The starting design is an antibody Fv set against a DUF3343 domain-containing protein from Clostridium, with its heavy chain mostly over the target's loops and its light chain along a helix. Every structure and effect here is predicted, and none rests on a binding measurement.

Target sequence: MNYIALFFTHSGAIKYNRFLRGKDIKTETSPIPRKLSSSCGIGVRFYMNENIDEILSEDLEKIYEIKEEDYNLVYQCE

Starting design: VH: QVQLVQSGAEVKKPGASVKVSCKASGYTFTSWAMHWVRQAPGQGLEWMGYIFPYNGSTKYNEKFRGKATMTSDTSASTAYMELSSLRSDDTAVYYCARRLSTSFVLGYWGQGTTVTVSS VL: DIVMTQSPSTLSASVGDRVTITCKASQDIDDILAWYQQKPGKAPKLLISDATTLQSGVPSRFSGSGSGTEFTLTISSLQPDDFATYFCQQVFDTPYTFGQGTKLEIK

Predicted complex (target, then binder):
Amino acid sequence: MNYIALFFTHSGAIKYNRFLRGKDIKTETSPIPRKLSSSCGIGVRFYMNENIDEILSEDLEKIYEIKEEDYNLVYQCE
Amino acid sequence: QVQLVQSGAEVKKPGASVKVSCKASGYTFTSWAMHWVRQAPGQGLEWMGYIFPYNGSTKYNEKFRGKATMTSDTSASTAYMELSSLRSDDTAVYYCARRLSTSFVLGYWGQGTTVTVSS
Amino acid sequence: DIVMTQSPSTLSASVGDRVTITCKASQDIDDILAWYQQKPGKAPKLLISDATTLQSGVPSRFSGSGSGTEFTLTISSLQPDDFATYFCQQVFDTPYTFGQGTKLEIK
Repeated sequence: MNYIALFFTHSGAIKYNRFLRGKDIKTETSPIPRKLSSSCGIGVRFYMNENIDEILSEDLEKIYEIKEEDYNLVYQCE
Repeated sequence: QVQLVQSGAEVKKPGASVKVSCKASGYTFTSWAMHWVRQAPGQGLEWMGYIFPYNGSTKYNEKFRGKATMTSDTSASTAYMELSSLRSDDTAVYYCARRLSTSFVLGYWGQGTTVTVSS
Repeated sequence: DIVMTQSPSTLSASVGDRVTITCKASQDIDDILAWYQQKPGKAPKLLISDATTLQSGVPSRFSGSGSGTEFTLTISSLQPDDFATYFCQQVFDTPYTFGQGTKLEIK
């Protein structure tokens, strides 16, 4: 499944990208889609089979699952 | 009005264990990691690790791996840190802390819990 | 581990002096650095986030500068209330290490 992670801060995006790559998860950083909003305008896209619980951390504001052309919220801080 | 209130001072003998609590209020407990920081008498600050209550994941400073165990009780909005096999050099003040919402730096601190280990 | 080297370890100064405390990181930590003030028997108090951002309620005589590996905390006109120990901390990568501290003593 394809996901996009959103962050409170630019440093959160940097730290999370490094964290995922340290777990051998391929990532791509990009501006967030206009459809989505966050405190920081940078997102981290990644692919992962099931259960994202093990990659949740305090770095994150939100994670959306990308299904075709839609975004489904799967994690939200607060 | 984020508040972190820690359990009271503890006096222990070598070989015992101690469990320090940190009760959080004024925010969504599961959304923010709880960090633990130690300060030995007259010494600097040492980052011990954190627990992320959403999923219970932890990150330990390797220095404290096997010494400290961090847990949480989401129903009580309380984080715990247990120290095992206490030695005299575990005598310190232990703080819980949480980051700011806008930065990774630790902006909210508990009052500290003094743990004294003596014969 | 990222080593944070703080200097000086002890600083004696008079009210009204300009004081500078430095912190050097063993690797590039961007601007992901905090400055704390700690008085005896109290928890650390955050002064500066992200190297330069002054926290609400902190007097404007405090300022932070730097990025990458070298950082400074400056008190432009020292006041009696500024007698304390000061710590830097990097929060770029775990373990989130502190500098060893600077004890500021007022003459």

Binder residues carry H: or L: for the heavy or light chain, and target residues have no prefix. Numbering is sequential along each chain.

H:F52 lies across L56, S57 and E58, with H:Y54 against L56 and Y75. E58 also touches H:A33 and hydrogen-bonds with H:H35 and, through its backbone, H:R99. H:T28, H:S31 and H:W32 cover the target's C-terminal end at C77 and E78. On the helix, H:F104 rests against S11, G12 and K15, while CDR-L3 hydrogen-bonds to K15 and R18. This is the first template, meaning the best design so far, on which each new one is built.

Applied to the template, H:Y54I, H:S103E and L:D93N strongly disfavor predicted binding. The model cannot place this design reliably. Removing the ring from L56 and Y75 may hurt, as may a new negative charge in CDR-H3, but the effects cannot be separated.

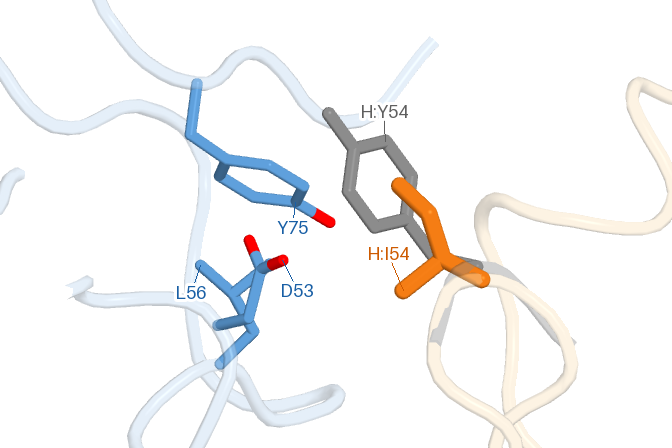
H:Y54I is shown near D53, L56 and Y75, with the old side chain gray, the new one orange and target residues blue. Here and below, any dashes link polar atoms that lie close in one sampled model; the discussion ignores those that don't recur across predictions.

When it comes to L:F92Y, predicted binding gets better. Tyrosine keeps the backbone hydrogen bonds to K15 and R18 and the packing against R18. It adds a side-chain hydrogen bond to R18, which plausibly explains the gain. This design becomes the template.

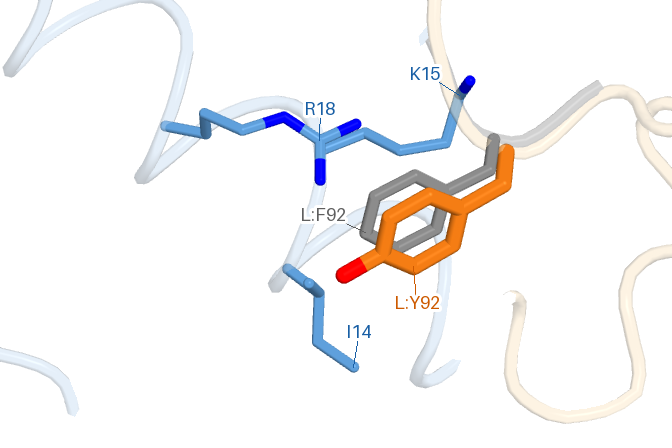
L:F92Y is shown with I14, K15 and R18.

Taken on its own, H:V105Y appears to disfavor binding in the model. Neither side chain contacts the target steadily, so the effect is probably indirect. L:I32 gains contact with K15 and L:D50 with S11, but hydrogen bonds are lost from H:N55 to L56 and from L:Y92 to K15 and R18. The template stays.

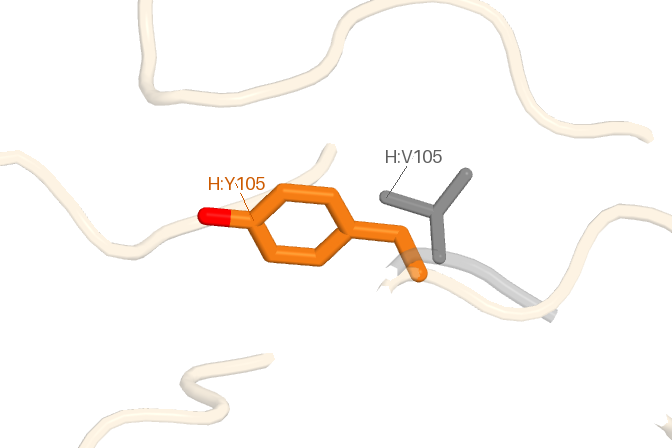
H:V105Y is shown with no target residue near enough to draw.

Applied to the template, H:F104P is predicted to be roughly binding-neutral. Phenylalanine reaches S11, G12, K15 and D59, whereas proline meets only K15. A new salt bridge from H:R99 to D59 and contact between L:I32 and K15 may offset this and the hydrogen bonds lost elsewhere. The ring seems dispensable, though proline is not kept.

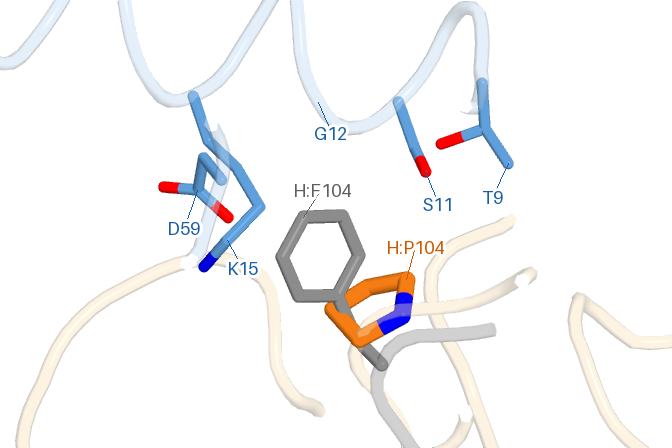
H:F104P is shown among T9, S11, G12, K15 and D59.

With H:S31R, modelled binding gets much worse. Serine hydrogen-bonds to the backbone of E78, while the arginine design has no dependable placement. A positive charge might seem suited to this acidic end, but the long side chain probably lacks room.

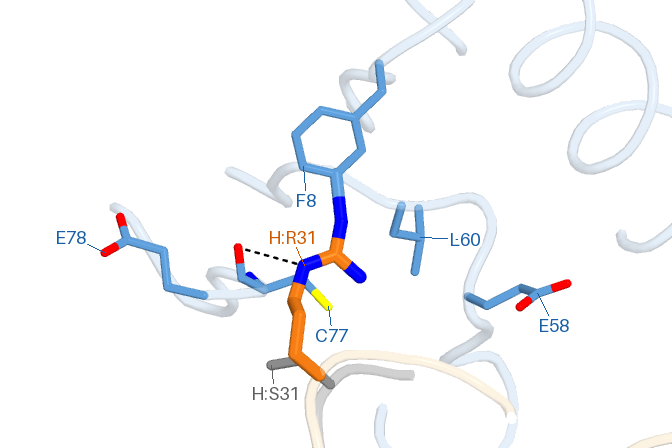
H:S31R is shown with F8, E58, L60, C77 and E78.

By itself, H:F52W appears about neutral for predicted binding and is not carried forward. Tryptophan covers L56, S57 and E58 as phenylalanine does, but H:A33 and H:H35 lose E58, and H:N55 loses D53. The larger ring seems to fit at its neighbors' expense.

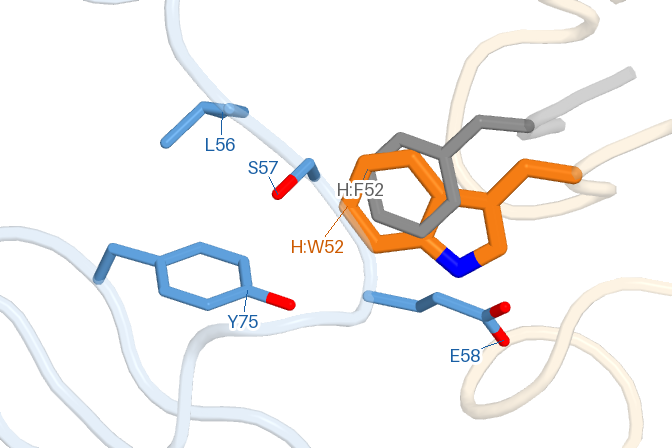
H:F52W is shown beside L56, S57, E58 and Y75.

Applied together, H:W32Y, L:D30I and L:Y92F disfavor predicted binding. H:Y32 gives up the tryptophan's packing against F8 and C77, and L:F92 still lies against R18 but lacks the hydrogen bonds to it and K15. These losses may outweigh the closer contact of L:I30 with I14 and a new salt bridge from H:R99 to E58. The template is unchanged.

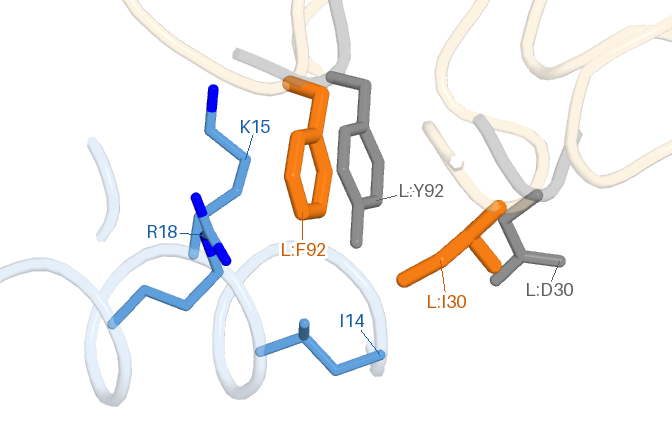
L:Y92F and L:D30I are shown with I14, K15 and R18.

When it comes to H:F52N, H:S101M and H:F104H, computed binding gets far worse, and no trustworthy complex emerges. Both phenylalanines give way to more polar residues, and a longer side chain replaces a serine that only grazes F8. Lost nonpolar packing is a plausible cause, though no mutation is isolated.

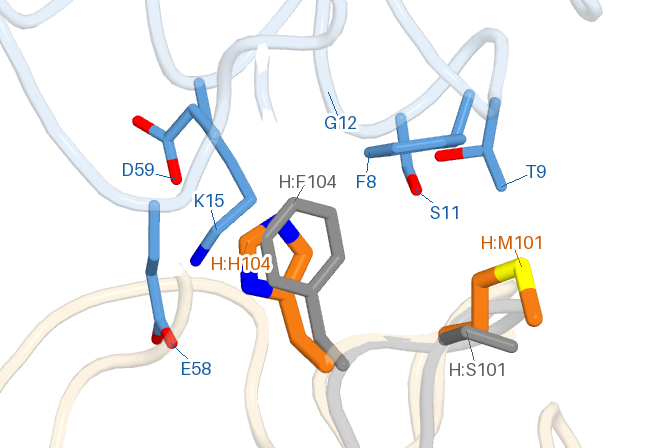
H:F104H and H:S101M are drawn on the template's pose with F8, T9, S11, G12, K15, E58 and D59.

Taken alone, H:F52V appears to disfavor binding strongly, with the model unable to settle on a placement. Valine is hydrophobic but probably too short to span L56, S57 and E58. Since tryptophan is tolerated, the position seems to need a broad, flat surface.

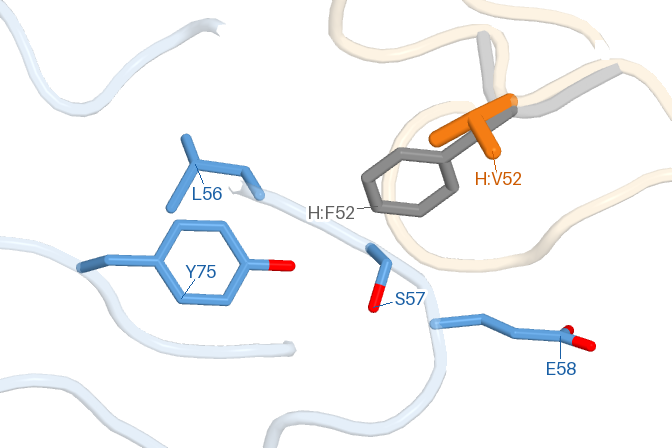
H:F52V is drawn on the template's pose with L56, S57, E58 and Y75.

Applied to the template, H:F104M, H:V105Y and L:Y92F favor predicted binding, and all are carried forward. Methionine keeps S11, G12 and K15 but leaves D59, which forms a salt bridge with H:R99, and L:Y96 gains packing against K15. H:Y105 makes no steady contact, while L:F92 retains only its packing and backbone hydrogen bond with R18. Earlier single changes favor neither H:Y105 nor L:F92, so the gain may come from methionine or from the combination.

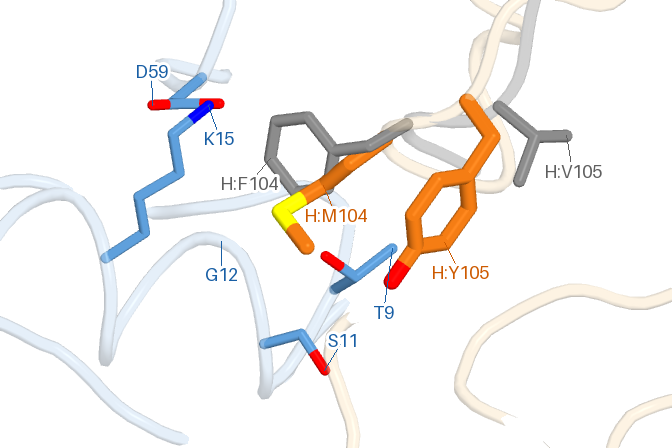
H:F104M and H:V105Y are shown with T9, S11, G12, K15 and D59.

With H:F52E, L:D50S and L:V91D, predicted binding gets far worse, and the binder's position becomes uncertain. A carboxylate replaces the ring beside E58, where repulsion is likely. The design also removes the aspartate that hydrogen-bonds to S11 and charges a position that only brushes K15, so the blame may be shared.

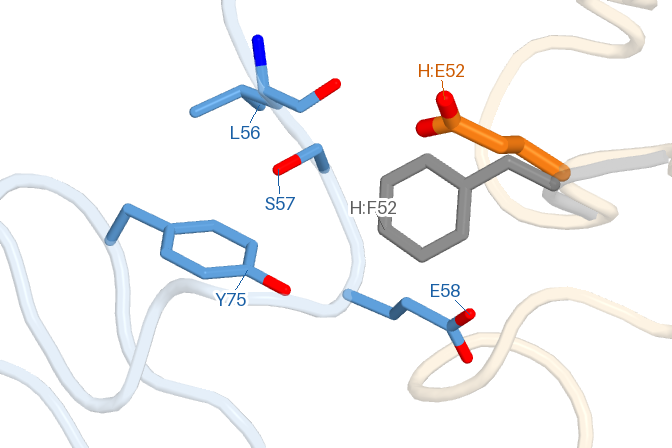
H:F52E is drawn on the template's pose beside L56, S57, E58 and Y75.

Taken as a set, H:S31H, H:W32M and H:R99H appear to disfavor modelled binding heavily. The original residues hold F8, C77 and E78 through CDR-H1, and E58 and D59 through the arginine. No reliable pose remains to inspect, but histidine may be too bulky at H:31, and too short and weakly charged at H:99.

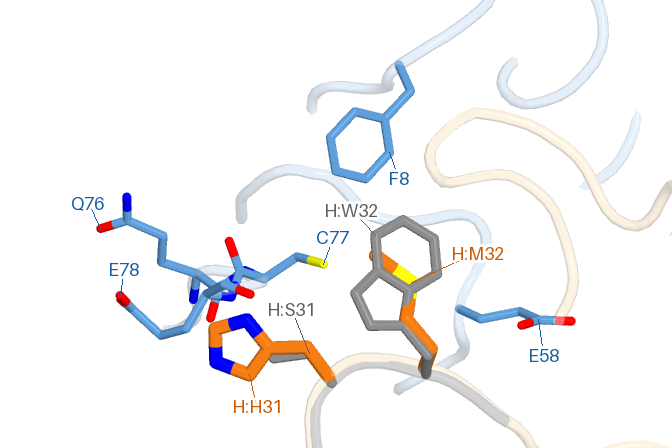
H:S31H and H:W32M are drawn on the template's pose with F8, E58, Q76, C77 and E78.

Applied to the template, L:D50S strongly disfavors predicted binding. Aspartate hydrogen-bonds to S11, whereas the shorter, neutral serine finds no steady partner. L:Y96 also loses its packing against K15, although L:I32 picks up S11. The size of the drop suggests that the aspartate's hydrogen bond is an important anchor.

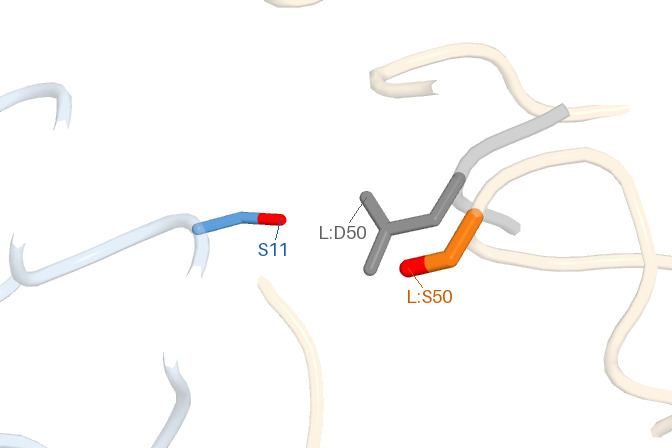
L:D50S is shown with S11.

As for H:S31I, H:A33N and H:S103L, expected binding gets much worse, with no credible placement. H:S31 sits close against C77 and E78, H:A33 sits against E58, and H:S103 skims T9. Each mutation enlarges a small residue, so crowding is a reasonable guess.

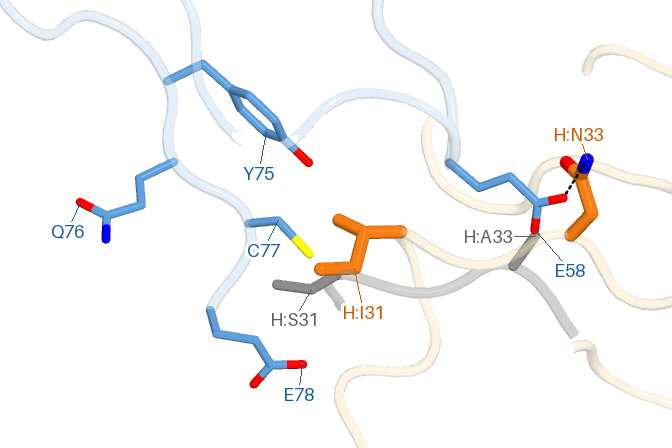
H:S31I and H:A33N are shown with E58, Y75, Q76, C77 and E78.

On its own, L:D30I appears to favor predicted binding, and it joins the template. Aspartate has no steady contact here, while isoleucine rests against I14, a nonpolar pairing that probably drives the gain. Elsewhere, L:I32 gains S11 and L:D93 forms a salt bridge with R18, while the bridge from H:R99 to D59 and some CDR-L3 contacts lapse. The same mutation belongs to an earlier, poorer combination, showing how a group can hide a useful change.

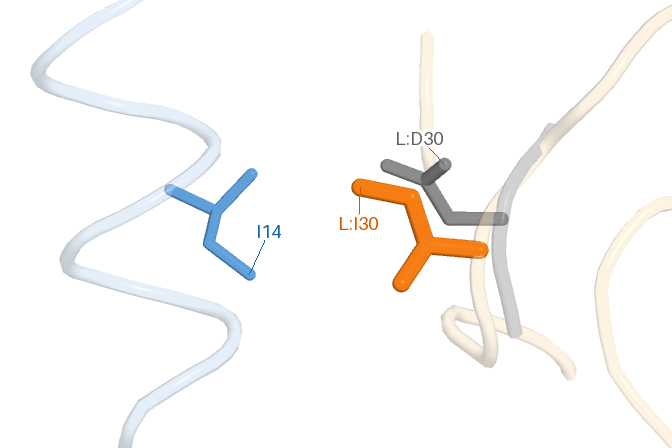
L:D30I is shown with I14.

Applied to the template, H:R99N sharply disfavors computed binding. Arginine lies against E58 and hydrogen-bonds to its backbone. With asparagine, the binder takes a different pose in which this residue merely grazes F19. Arginine's reach and charge probably help hold the binder at the acidic loop.

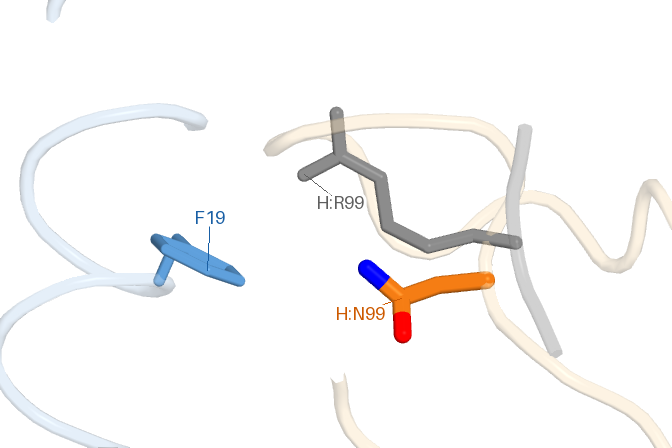
H:R99N is shown near F19, with the template laid onto the variant's pose.

When it comes to H:W32Y, H:M104V and L:D93S, predicted binding gets better, and this design becomes the template. Each smaller residue gives something up: H:Y32 keeps C77 but loses F8, H:V104 keeps S11 and K15 but loses G12, and L:S93 forfeits the salt bridge to R18. Meanwhile, H:R99 forms a salt bridge with E58, H:N55 hydrogen-bonds to the L56 backbone, and L:D31 meets H10 on the target. Less bulk may let the interface settle, but no single mutation can take the credit.

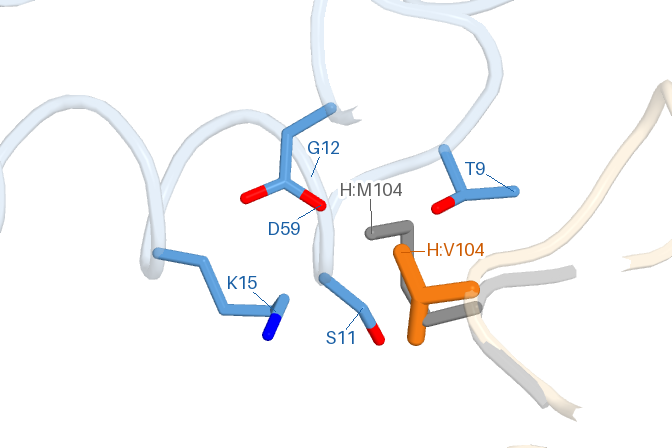
H:M104V is shown among T9, S11, G12, K15 and D59.

Taken together, H:F52K, H:R99Q and H:V104G appear to disfavor predicted binding severely, leaving the pose unresolved. The design removes the ring over L56, S57 and E58, the salt bridge to E58, and the side chain against S11 and K15. Any attraction between lysine and the acidic loop seems insufficient to compensate.

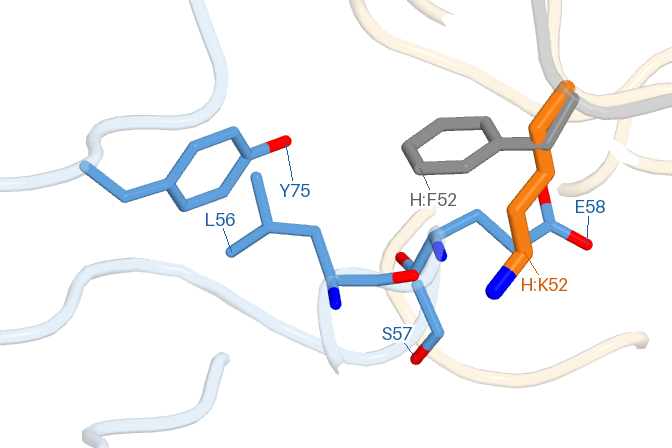
H:F52K is drawn on the template's pose with L56, S57, E58 and Y75.

The best design overall differs from the start by H:W32Y, H:F104V, H:V105Y, L:D30I and L:D93S. Its predicted binding is far better, and its interface is modelled with confidence.

Final design: VH: QVQLVQSGAEVKKPGASVKVSCKASGYTFTSYAMHWVRQAPGQGLEWMGYIFPYNGSTKYNEKFRGKATMTSDTSASTAYMELSSLRSDDTAVYYCARRLSTSVYLGYWGQGTTVTVSS VL: DIVMTQSPSTLSASVGDRVTITCKASQDIIDILAWYQQKPGKAPKLLISDATTLQSGVPSRFSGSGSGTEFTLTISSLQPDDFATYFCQQVFSTPYTFGQGTKLEIK

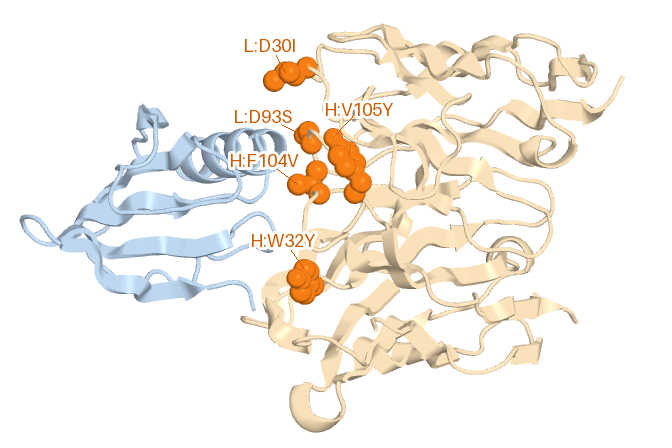
The final complex is shown with the target pale blue, the binder pale orange and side chains that differ from the start as orange spheres.

The predictions favor a binder that holds both the loop around E58 and the helix from H10 to R18. At the loop, they call for an aromatic ring at H:52 and arginine at H:99, with H:A33, H:H35, H:Y54 and H:N55 supplying the surrounding contacts. Beside C77 and E78, they favor a small serine at H:31 and accommodate tryptophan or tyrosine at H:32.

Along the helix, they favor aspartate at L:50 for S11 and a hydrophobic residue such as isoleucine at L:30 for I14. L:V91 and L:Y96 hydrogen-bond to K15, and an aromatic residue at L:92 covers R18, with tyrosine ahead in the only direct comparison. H:104 is more permissive, accepting several nonpolar side chains.

The changes to avoid, on these predictions, are losing the ring at H:52, shortening H:R99 or L:D50, and adding bulk at H:31.